Biochemist: The target is a nucleoside-diphosphate sugar epimerase from Hyphomicrobiales, possibly just one domain of it.

Target sequence: MKLLVLRDKKPGHFNQAEGVARAVGRLAPAEVTRLDIRPSWFAHDDIRKQVMRRWGRDARYWLRAMYKVDADALEKPDVIIGSGRPTIAAGILISRAFGGVPFLYSGGIGGYDTREVSLMIVASPRAANYPRCAWALIPSIVDPADYALPRRLATLADLKGAEIALLVGGTAYRKEWPQNEWDALVRLVREVAKDYGVRWRVSTSRRTPDEVGAQLAALDKEGVLAEFIDYRNAGPGTVRALYGADAVAVTEDSMSMLAEGITAKRPVIGLRSAKVHDGYASEAIAGWAMKDWSGTGKPSLAIVPLATVTAEQFATTLLSLEPPRRDVPADLAALIGPVLGLEVPGSAEQVAVTALATPHPRA

Starting minibinder: DDDDDDDDFDDGDLKRAKRYLKRLRKQFIKNGDGGNPKEALEEYMEQIKRFLKNLDPDLRERLLRKFFFDDDDD

Co-folded model of the target and the binder:
């Protein structure tokens, strides 16, 4: 099966598209070809939307005009996969140019007609009510099989020596975290280590302010951290190894890191900003926090306000969480299989749980 | 509904430029609906080229970064 993965400029979008491609690979042997998508200088998203509503049936012309892609130069794929706003119209046009090749998309609907896509994987429960949409965690290349089972954290005593990954984001939605929240993060990390004996493994990201990186590096020099990764010095896969901790804490600005923690079968705490939030993200995260990932009725994700959470509140929240038992990539493959006419290798239990969480798109 | 990206810009010239470009986009769509979208596109591209060529170079650079390149990451 030949998969065409559409790549825009954003590594996070490409990570999502690769995650979808890996889920397809669970259904059948797959060969991935990647196409870089760069809209033409005039082809702002508003133009792309309007063209697709009106004239997109002339697919080869608009593919050349809006993307400088010649369909005759492409090998016909069996499936097209996209993530990121620039890839929606490109995927629809390529699909049409080859006579209706299935197109799978991960991301927000963005004002496009969802009937033009074979499956849209959406993070918001309300967005899943649109035609051909399915609600799921943000796809990624994280594979739960790459990680040992986490240590069970049932009592305060279990926290001694427990590894907790802290994944630090930063600026998002054009908003910056206020300094008092960063100060609270540093205080929280220090106090949880002191009071409970937790082994923190901390990573920054490209969105983390340099001064915050320096504050976290200072904690490492004090001996408070078991590991500190400056994202600038991290090689590929270094941060992904952190999902092997016993639990994961993430600044809430990163939907993808929250989803990756759940995918790695770790209990996850999101650290909420008073300022850095978005309605779509908050709705998606709330839905993930309410979902039963473990089959026990206990949550696997909880959100706490960073500015005010105490070490005790953090610890008791963490102990209230159950590690996920769902194989999230397999659940994604179960959503994709019917769309592609492929059978899901797996248990009926996983299919049944997925069907209950997402309404069947056809009667 | 056009004002969602104005927070970083307090320059009245930038706001006027964005509004003019949005007007050209509307005219493109109207002309394309009038019968020939390929011809309408050529006119639209020509109008934008003329507009950008006559702008202050600093304003042009800011427009190209914010209005024409993908900043939908948020």
């Amino acid at each position: 099966m030949k998969l065409l993965v559409l790549r825009d400029k954003k590594p996070g979008h490409f990570n999502q598209a690769e995650g979808v491609a890996r889920a397809v690979g669970r259904l059948a042997p797959a060969e991935v070809t990647r196409l870089d998508i760069r809209p033409s200088w005039f082809a702002h998203d508003d133009i792309r939307k309007q063209v697709m509503r009106r004239w997109g049936r002339d697919a080869r012309y608009w593919l050349r005009a809006m993307y400088k892609v010649d369909a005759d130069a492409l090998e016909k794929p069996d499936v097209i996969i996209g993530s990121g706003r620039p890839t929606i119209a490109a995927g629809i046009l390529i699909s049409r140019a080859f006579g209706g090749v299935p197109f799978l998309y991960s991301g927000g609907i963005g004002g496009y007609d969802t009937r033009e896509v074979s499956l849209m994987i959406v993070a918001s429960p309300r967005a899943a009510n649109y035609p051909r949409c399915a609600w799921a965690l943000i796809p990624s290349i994280v594979d739960p099989a790459d990680y040992a089972l986490p240590r069970r954290l049932a009592t305060l005593a279990d926290l001694k020596g427990a590894e907790i990954a802290l994944l630090v984001g930063g600026t998002a939605y054009r908003k910056e975290w206020p300094q008092n929240e960063w100060d609270a993060l540093v205080r929280l990390v220090r106090e949880v280590a002191k009071d409970y004996g937790v082994r923190w493994r901390v990573s920054t990201s490209r969105r983390t302010p340099d001064e915050v990186g320096a504050q976290l590096a200072a904690l490492d020099k004090e001996g408070v951290l078991a590991e500190f990764i400056d994202y600038r010095n991290a090689g590929p896969g270094t941060v992904r190894a952190l999902y092997g901790a016993d639990a994961v804490a993430v600044t809430e600005d990163s939907m993808s890191m929250l989803a990756e923690g759940i995918t790695a079968k770790r209990p996850v705490i999101g650290l909420r900003s008073a300022k850095v939030h978005d309605g779509y993200a908050s709705e998606a995260i709330a839905g993930w926090a309410m979902k039963d990932w473990s089959g026990t009725g206990k949550p696997s994700l909880a959100i706490v306000p960073l500015a005010t959470v105490t070490a005790e509140q953090f610890a008791t929240t963490l102990l209230s969480l159950e590690p996920p038992r769902r194989d999230v990539p397999a659940d994604l493959a179960a959503l994709i299989g019917p769309v592609l006419g492929l059978e899901v290798p797996g248990s009926a239990e996983q299919v049944a749980v997925t069907a209950l969480a997402t309404p069947h798109p056809r009667a | 509904d056009d004002d969602d990206d104005d927070d970083d810009f307090d320059d009245g010239d930038l706001k006027r430029a964005k509004r003019y470009l949005k007007r050209l986009r509307k005219q493109f769509i109207k002309n394309g609906d009038g019968g020939n979208p390929k011809e309408a596109l050529e006119e639209y591209m020509e109008q934008i080229k003329r507009f950008l060529k006559n702008l202050d170079p600093d304003l042009r650079e800011r427009l190209l970064r914010k209005f024409f390149f993908d900043d939908d990451d948020d």

Structural biologist: All structures and binding effects here are computed, not measured.

Biochemist: Is binding impaired by mutating the binder's tyrosine 44 to threonine, methionine 45 to lysine and phenylalanine 68 to lysine? Tyr44 rests against target Phe42 and Ile47, Met45 against Trp41 and Phe42, and Phe68 grazes Trp41.

Structural biologist: It is predicted to be impaired, so the starting design remains our template. Thr44 and Lys45 make no lasting contact, and Lys68 only brushes target Pro39. Lost hydrophobic packing probably hurts, though no single mutation can be blamed.

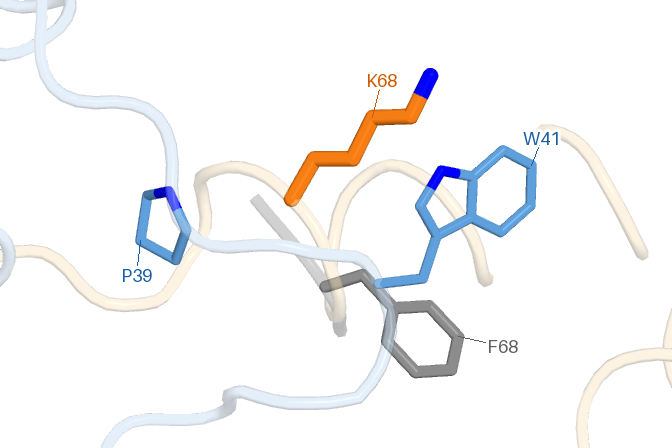
Phenylalanine 68 to lysine near target Pro39 and Trp41, with the old binder overlaid on the new pose, the old side chain gray, the new orange and target residues blue. Each close-up shows one of several predicted models, with close polar atoms joined by dashes; some don't hold up in repeat predictions, and the text doesn't count them.

Biochemist: Is a variant with arginine 25 to leucine, proline 37 to valine and phenylalanine 67 to leucine worse than the template? Arg25 pairs with target Asp46 and touches Ile47, Pro37 meets Trp55, and Phe67 skims His44.

Structural biologist: No, they're predicted to be comparable, and the template stays. The binder shifts, with Leu25 against target Asp46 and Ile47, Val37 adding Trp62, and Leu67 settling on His44. New packing may offset the lost salt bridge.

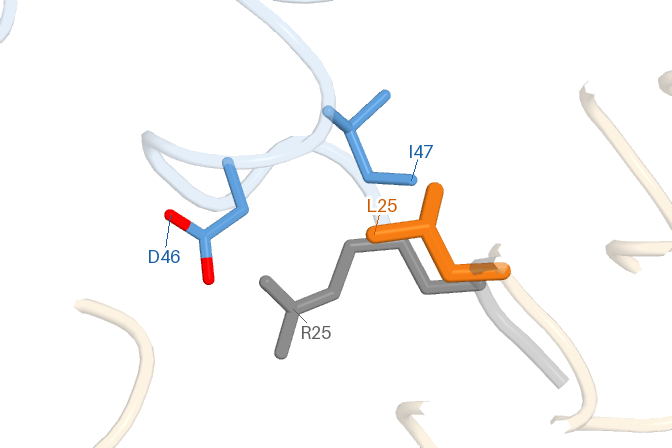
Arginine 25 to leucine, with target Asp46 and Ile47.

Biochemist: With phenylalanine 28 to isoleucine and isoleucine 29 to glutamate, is binding less or more avid? In the binder's second helix, Phe28 contacts target Ile47, Val51 and Trp55, and Ile29 contacts Gln50, Arg54 and Trp55.

Structural biologist: Far less avid, by prediction, with no reliable placement of the binder. Shrinking the aromatic residue and putting a charge beside it plausibly spoils a hydrophobic patch.

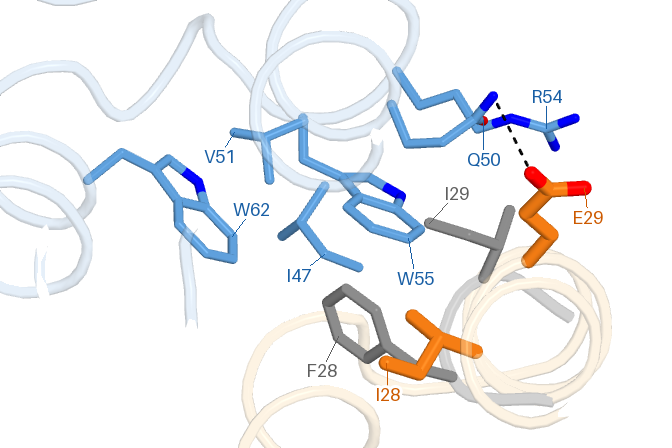
Phenylalanine 28 to isoleucine and isoleucine 29 to glutamate, with target Ile47, Gln50, Val51, Arg54, Trp55 and Trp62.

Biochemist: Does binding suffer with aspartate 5 to threonine, phenylalanine 28 to tryptophan and proline 37 to aspartate? Asp5 grazes target Arg174, while Phe28 and Pro37 flank Trp55.

Structural biologist: Yes, severely in the prediction, and again the binding mode is uncertain. Tryptophan may be too bulky for that niche, or aspartate too polar beside target Trp55.

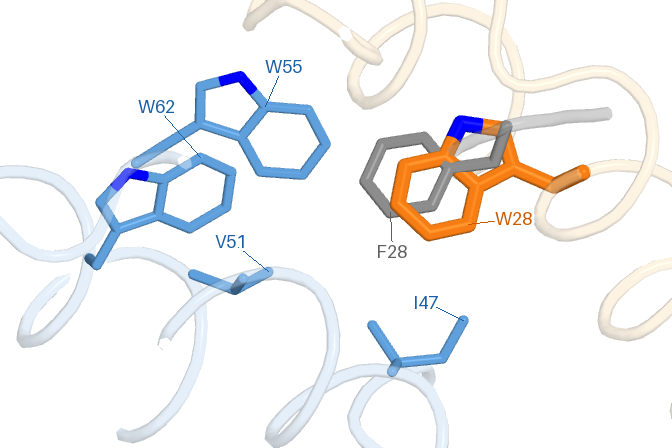
Phenylalanine 28 to tryptophan, with target Ile47, Val51, Trp55 and Trp62.

Biochemist: Do isoleucine 29 to aspartate, lysine 38 to leucine and lysine 66 to serine make a worse binder? Ile29 lies along target Gln50, Arg54 and Trp55, Lys38 pairs with Asp58 and touches Tyr61, and Lys66 has no stable partner.

Structural biologist: Yes, it's predicted to be much worse, without a trustworthy complex. Leucine cannot form the salt bridge, and aspartate probably replaces the packing at position 29 poorly.

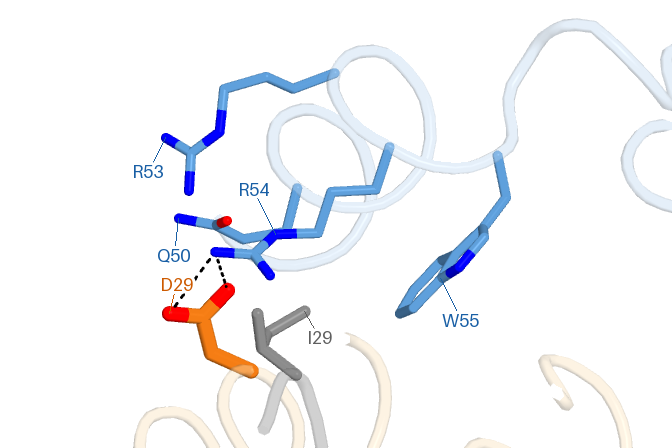
Isoleucine 29 to aspartate, with target Gln50, Arg53, Arg54 and Trp55.

Biochemist: Is binding less or more avid with isoleucine 29 to arginine, aspartate 33 to tryptophan and leucine 41 to tryptophan? Ile29 and Asp33 both meet target Arg54, the latter through a salt bridge, and Leu41 nestles among Phe42, Tyr61 and Trp62.

Structural biologist: It's expected to be far less avid. Arg29 turns to target Asp46 and Gln50, and the binder's Trp33 finds no partner. The tryptophan at 41 spreads to target Ala43, Ile47 and Ala65, while binder Met45 and Lys49 lose the target's Trp41. The added bulk apparently cannot repay these losses.

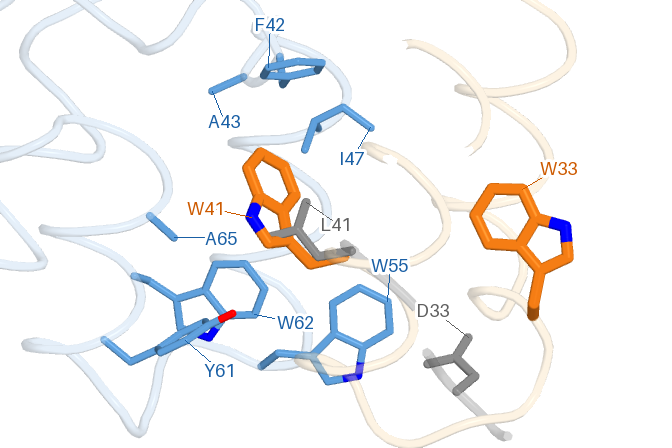
Leucine 41 and aspartate 33 to tryptophan, with target Phe42, Ala43, Ile47, Trp55, Tyr61, Trp62 and Ala65.

Biochemist: Is binding impaired by lysine 49 to leucine and phenylalanine 68 to valine? Both original residues touch target Trp41, Phe68 only lightly.

Structural biologist: No, it's predicted to be preserved, and the template is unchanged. Both replacements lie against that tryptophan, which seems to accept various nonpolar neighbors.

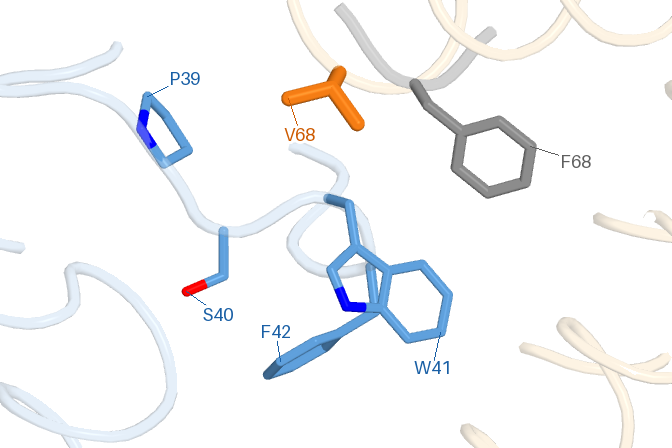
Phenylalanine 68 to valine, with target Pro39, Ser40, Trp41 and Phe42.

Biochemist: Is the variant with aspartate 8 to glycine, arginine 25 to tryptophan and proline 37 to phenylalanine worse? Asp8 has no lasting contact, Arg25 meets target Asp46 and Ile47, and Pro37 meets Trp55.

Structural biologist: Yes, worse by prediction. Trp25 extends to target Gln50, and Phe37 to Asp58, Tyr61 and Trp62. But the salt bridges from binder positions 25 and 38 vanish, the latter perhaps crowded out by Phe37.

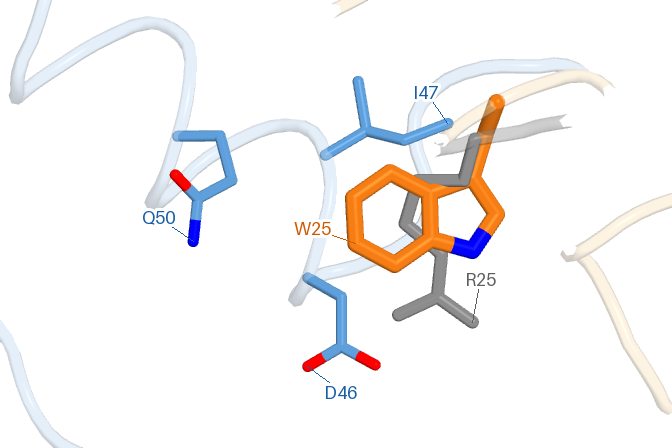
Arginine 25 to tryptophan, with target Asp46, Ile47 and Gln50.

Biochemist: Do isoleucine 48 to leucine and phenylalanine 67 to leucine make binding less or more avid? Ile48 touches target Trp41, and Phe67 skims His44.

Structural biologist: More avid in the prediction, so this becomes the template. Leu48 reaches both target Trp41 and Phe42, Leu67 rests on His44, and binder Phe68 gains Ala43 and His44. The fit around this target loop seems snugger. Leu67 also appeared in a neutral variant, but neither mutation is tested alone.

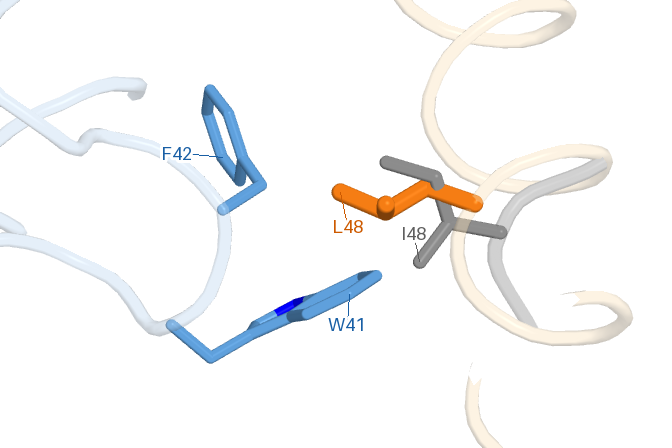
Isoleucine 48 to leucine, with target Trp41 and Phe42.

Biochemist: Do arginine 25 to asparagine, tyrosine 44 to arginine and aspartate 74 to asparagine impair binding? Arg25 pairs with target Asp46, Tyr44 covers Ile47, and Asp74 grazes Arg207.

Structural biologist: Yes, the predicted loss is large. Asn25 hydrogen-bonds to target His44, but Arg44 makes only glancing contacts, Asn74 has no steady ones, and binder Leu67 leaves His44. Both variants lacking Tyr44 fare worse, suggesting its ring matters.

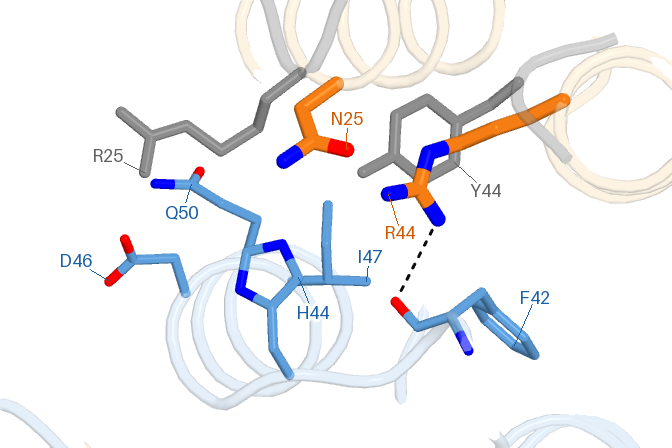
Arginine 25 to asparagine and tyrosine 44 to arginine, with target Phe42, His44, Asp46, Ile47 and Gln50.

Biochemist: Is the variant with leucine 41 to phenylalanine and phenylalanine 68 to tyrosine worse than the template? Leu41 contacts target Phe42 and Trp62, and Phe68 contacts Ala43 and His44.

Structural biologist: No, they're modelled as comparable, so the template stands. The binder moves, Phe41 adds target Ala65, and Tyr68 hydrogen-bonds to the backbone of target Trp41. Binder Met45 and Leu48 lose that tryptophan, so gains and losses may cancel.

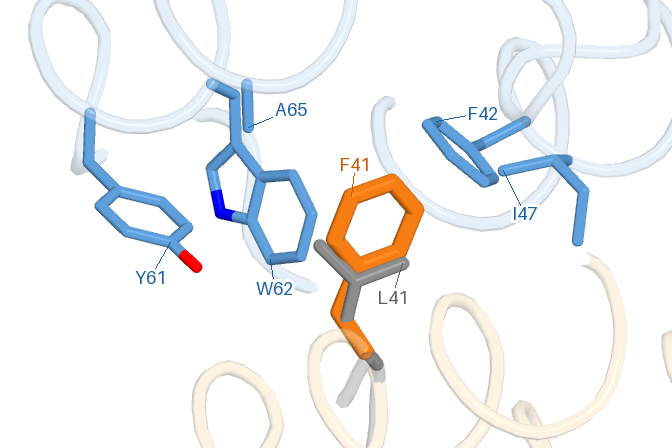
Leucine 41 to phenylalanine, with target Phe42, Ile47, Tyr61, Trp62 and Ala65.

Biochemist: Is binding less or more avid with arginine 25 to valine, isoleucine 29 to valine and lysine 38 to arginine? Arg25 meets target Asp46 and Ile47, Ile29 meets Gln50, Arg54 and Trp55, and Lys38 meets Asp58 and Tyr61.

Structural biologist: It's predicted to be more avid, making this the template. Val25 keeps only target Ile47, Val29 gives up Trp55, and Arg38 retains both partners, including the salt bridge. Binder Tyr44 gains a hydrogen bond to target His44, and binder Asp70 no longer sits near the like-charged target Asp45. Those indirect changes may help, but the credit cannot be divided among the mutations.

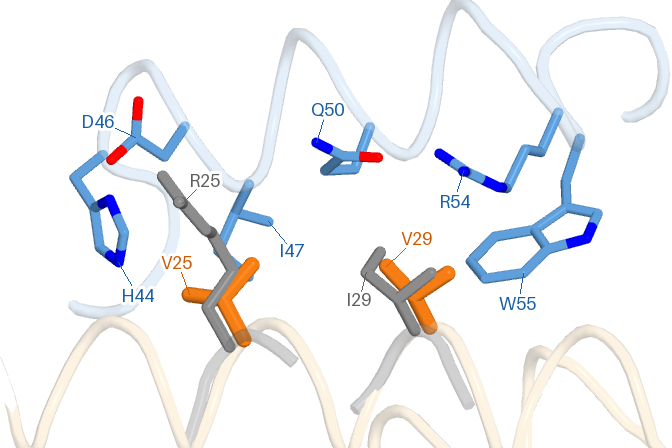
Isoleucine 29 and arginine 25 to valine, with target His44, Asp46, Ile47, Gln50, Arg54 and Trp55.

Biochemist: Is binding impaired by aspartate 4 to glutamate, valine 25 to isoleucine and leucine 48 to proline? Asp4 has no steady partner, Val25 touches target Ile47, and Leu48 touches Trp41 and Phe42.

Structural biologist: Yes, greatly, according to the prediction. The binder shifts, Glu4 brushes target Tyr173 and Ile25 adds His44, but Pro48 loses Phe42 and binder Tyr44 loses its hydrogen bond. Proline within the third helix is the likeliest cause, since it disrupts backbone hydrogen bonding.

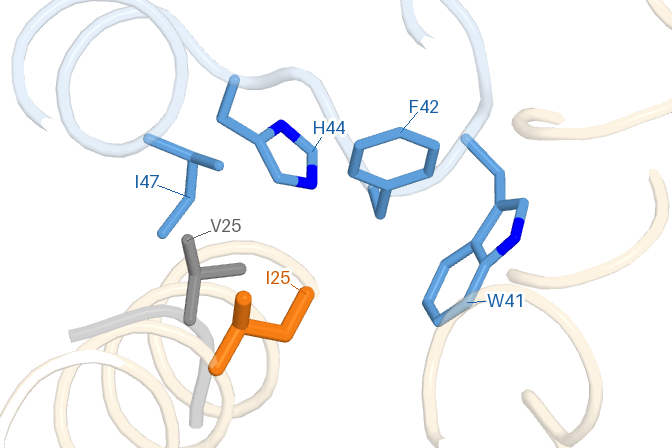
Valine 25 to isoleucine near target Trp41, Phe42, His44 and Ile47, with the old binder overlaid on the new pose.

Biochemist: Do asparagine 36 to serine and methionine 45 to lysine make a worse binder? Asn36 is a loop residue without lasting contacts, and Met45 lies against target Trp41 and Phe42.

Structural biologist: No, predicted binding is comparable, and the template stays. Ser36 remains free, while Lys45 keeps both aromatic partners, probably through its hydrocarbon stem. Its lost contacts in the first variant may therefore reflect the surrounding residues.

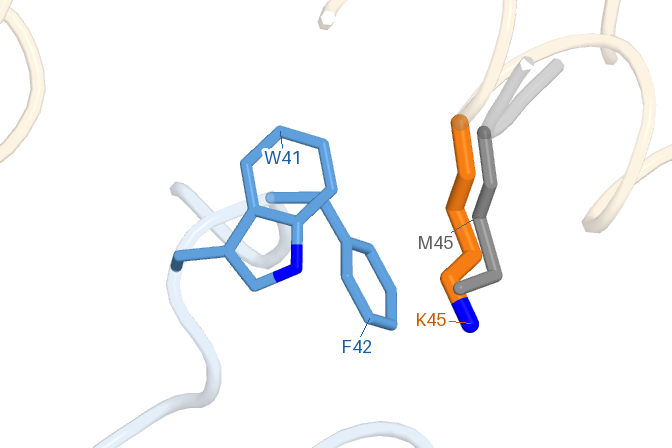
Methionine 45 to lysine, with target Trp41 and Phe42.

Biochemist: Which design is best overall?

Structural biologist: The one carrying Val25, Val29, Arg38, Leu48 and Leu67. It is predicted to bind better than the start, with a confidently modelled interface.

Final sequence: DDDDDDDDFDDGDLKRAKRYLKRLVKQFVKNGDGGNPREALEEYMEQLKRFLKNLDPDLRERLLRKLFFDDDDD

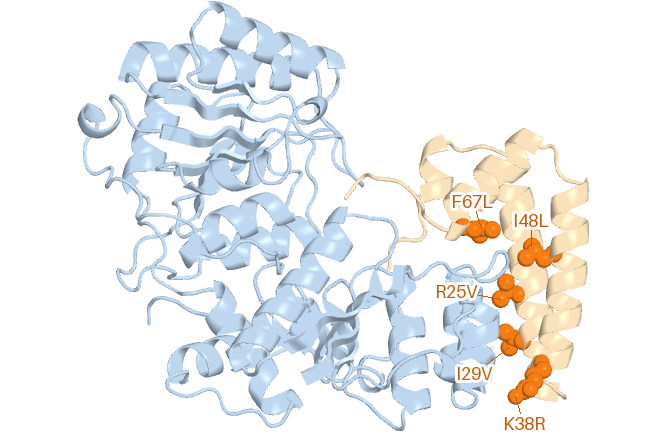
The final complex, with the target pale blue, the binder pale orange and side chains differing from the start as orange spheres.

Biochemist: What does this target want from a binder?

Structural biologist: The predictions favor closely fitted nonpolar side chains, supported by salt bridges. That means binder Phe28 against target Ile47, Val51 and Trp55, flanked by modest aliphatic residues at 25 and 29, and Tyr44 against target Ile47 and His44. Binder position 41 takes leucine or phenylalanine beside target Phe42 and Trp62. A long side chain at 45 and leucine at 48 cover target Trp41 and Phe42, while binder Leu67 and Phe68 cover target His44. Binder Asp33 and a basic residue at 38 pair with target Arg54 and Asp58, whereas the salt bridge to Asp46 appears dispensable.

With the caveat that mutations always come in groups, the predictions argue against charge at binder position 29, replacing Phe28 or Tyr44, proline at 48, and tryptophan at 25, 33 or 41.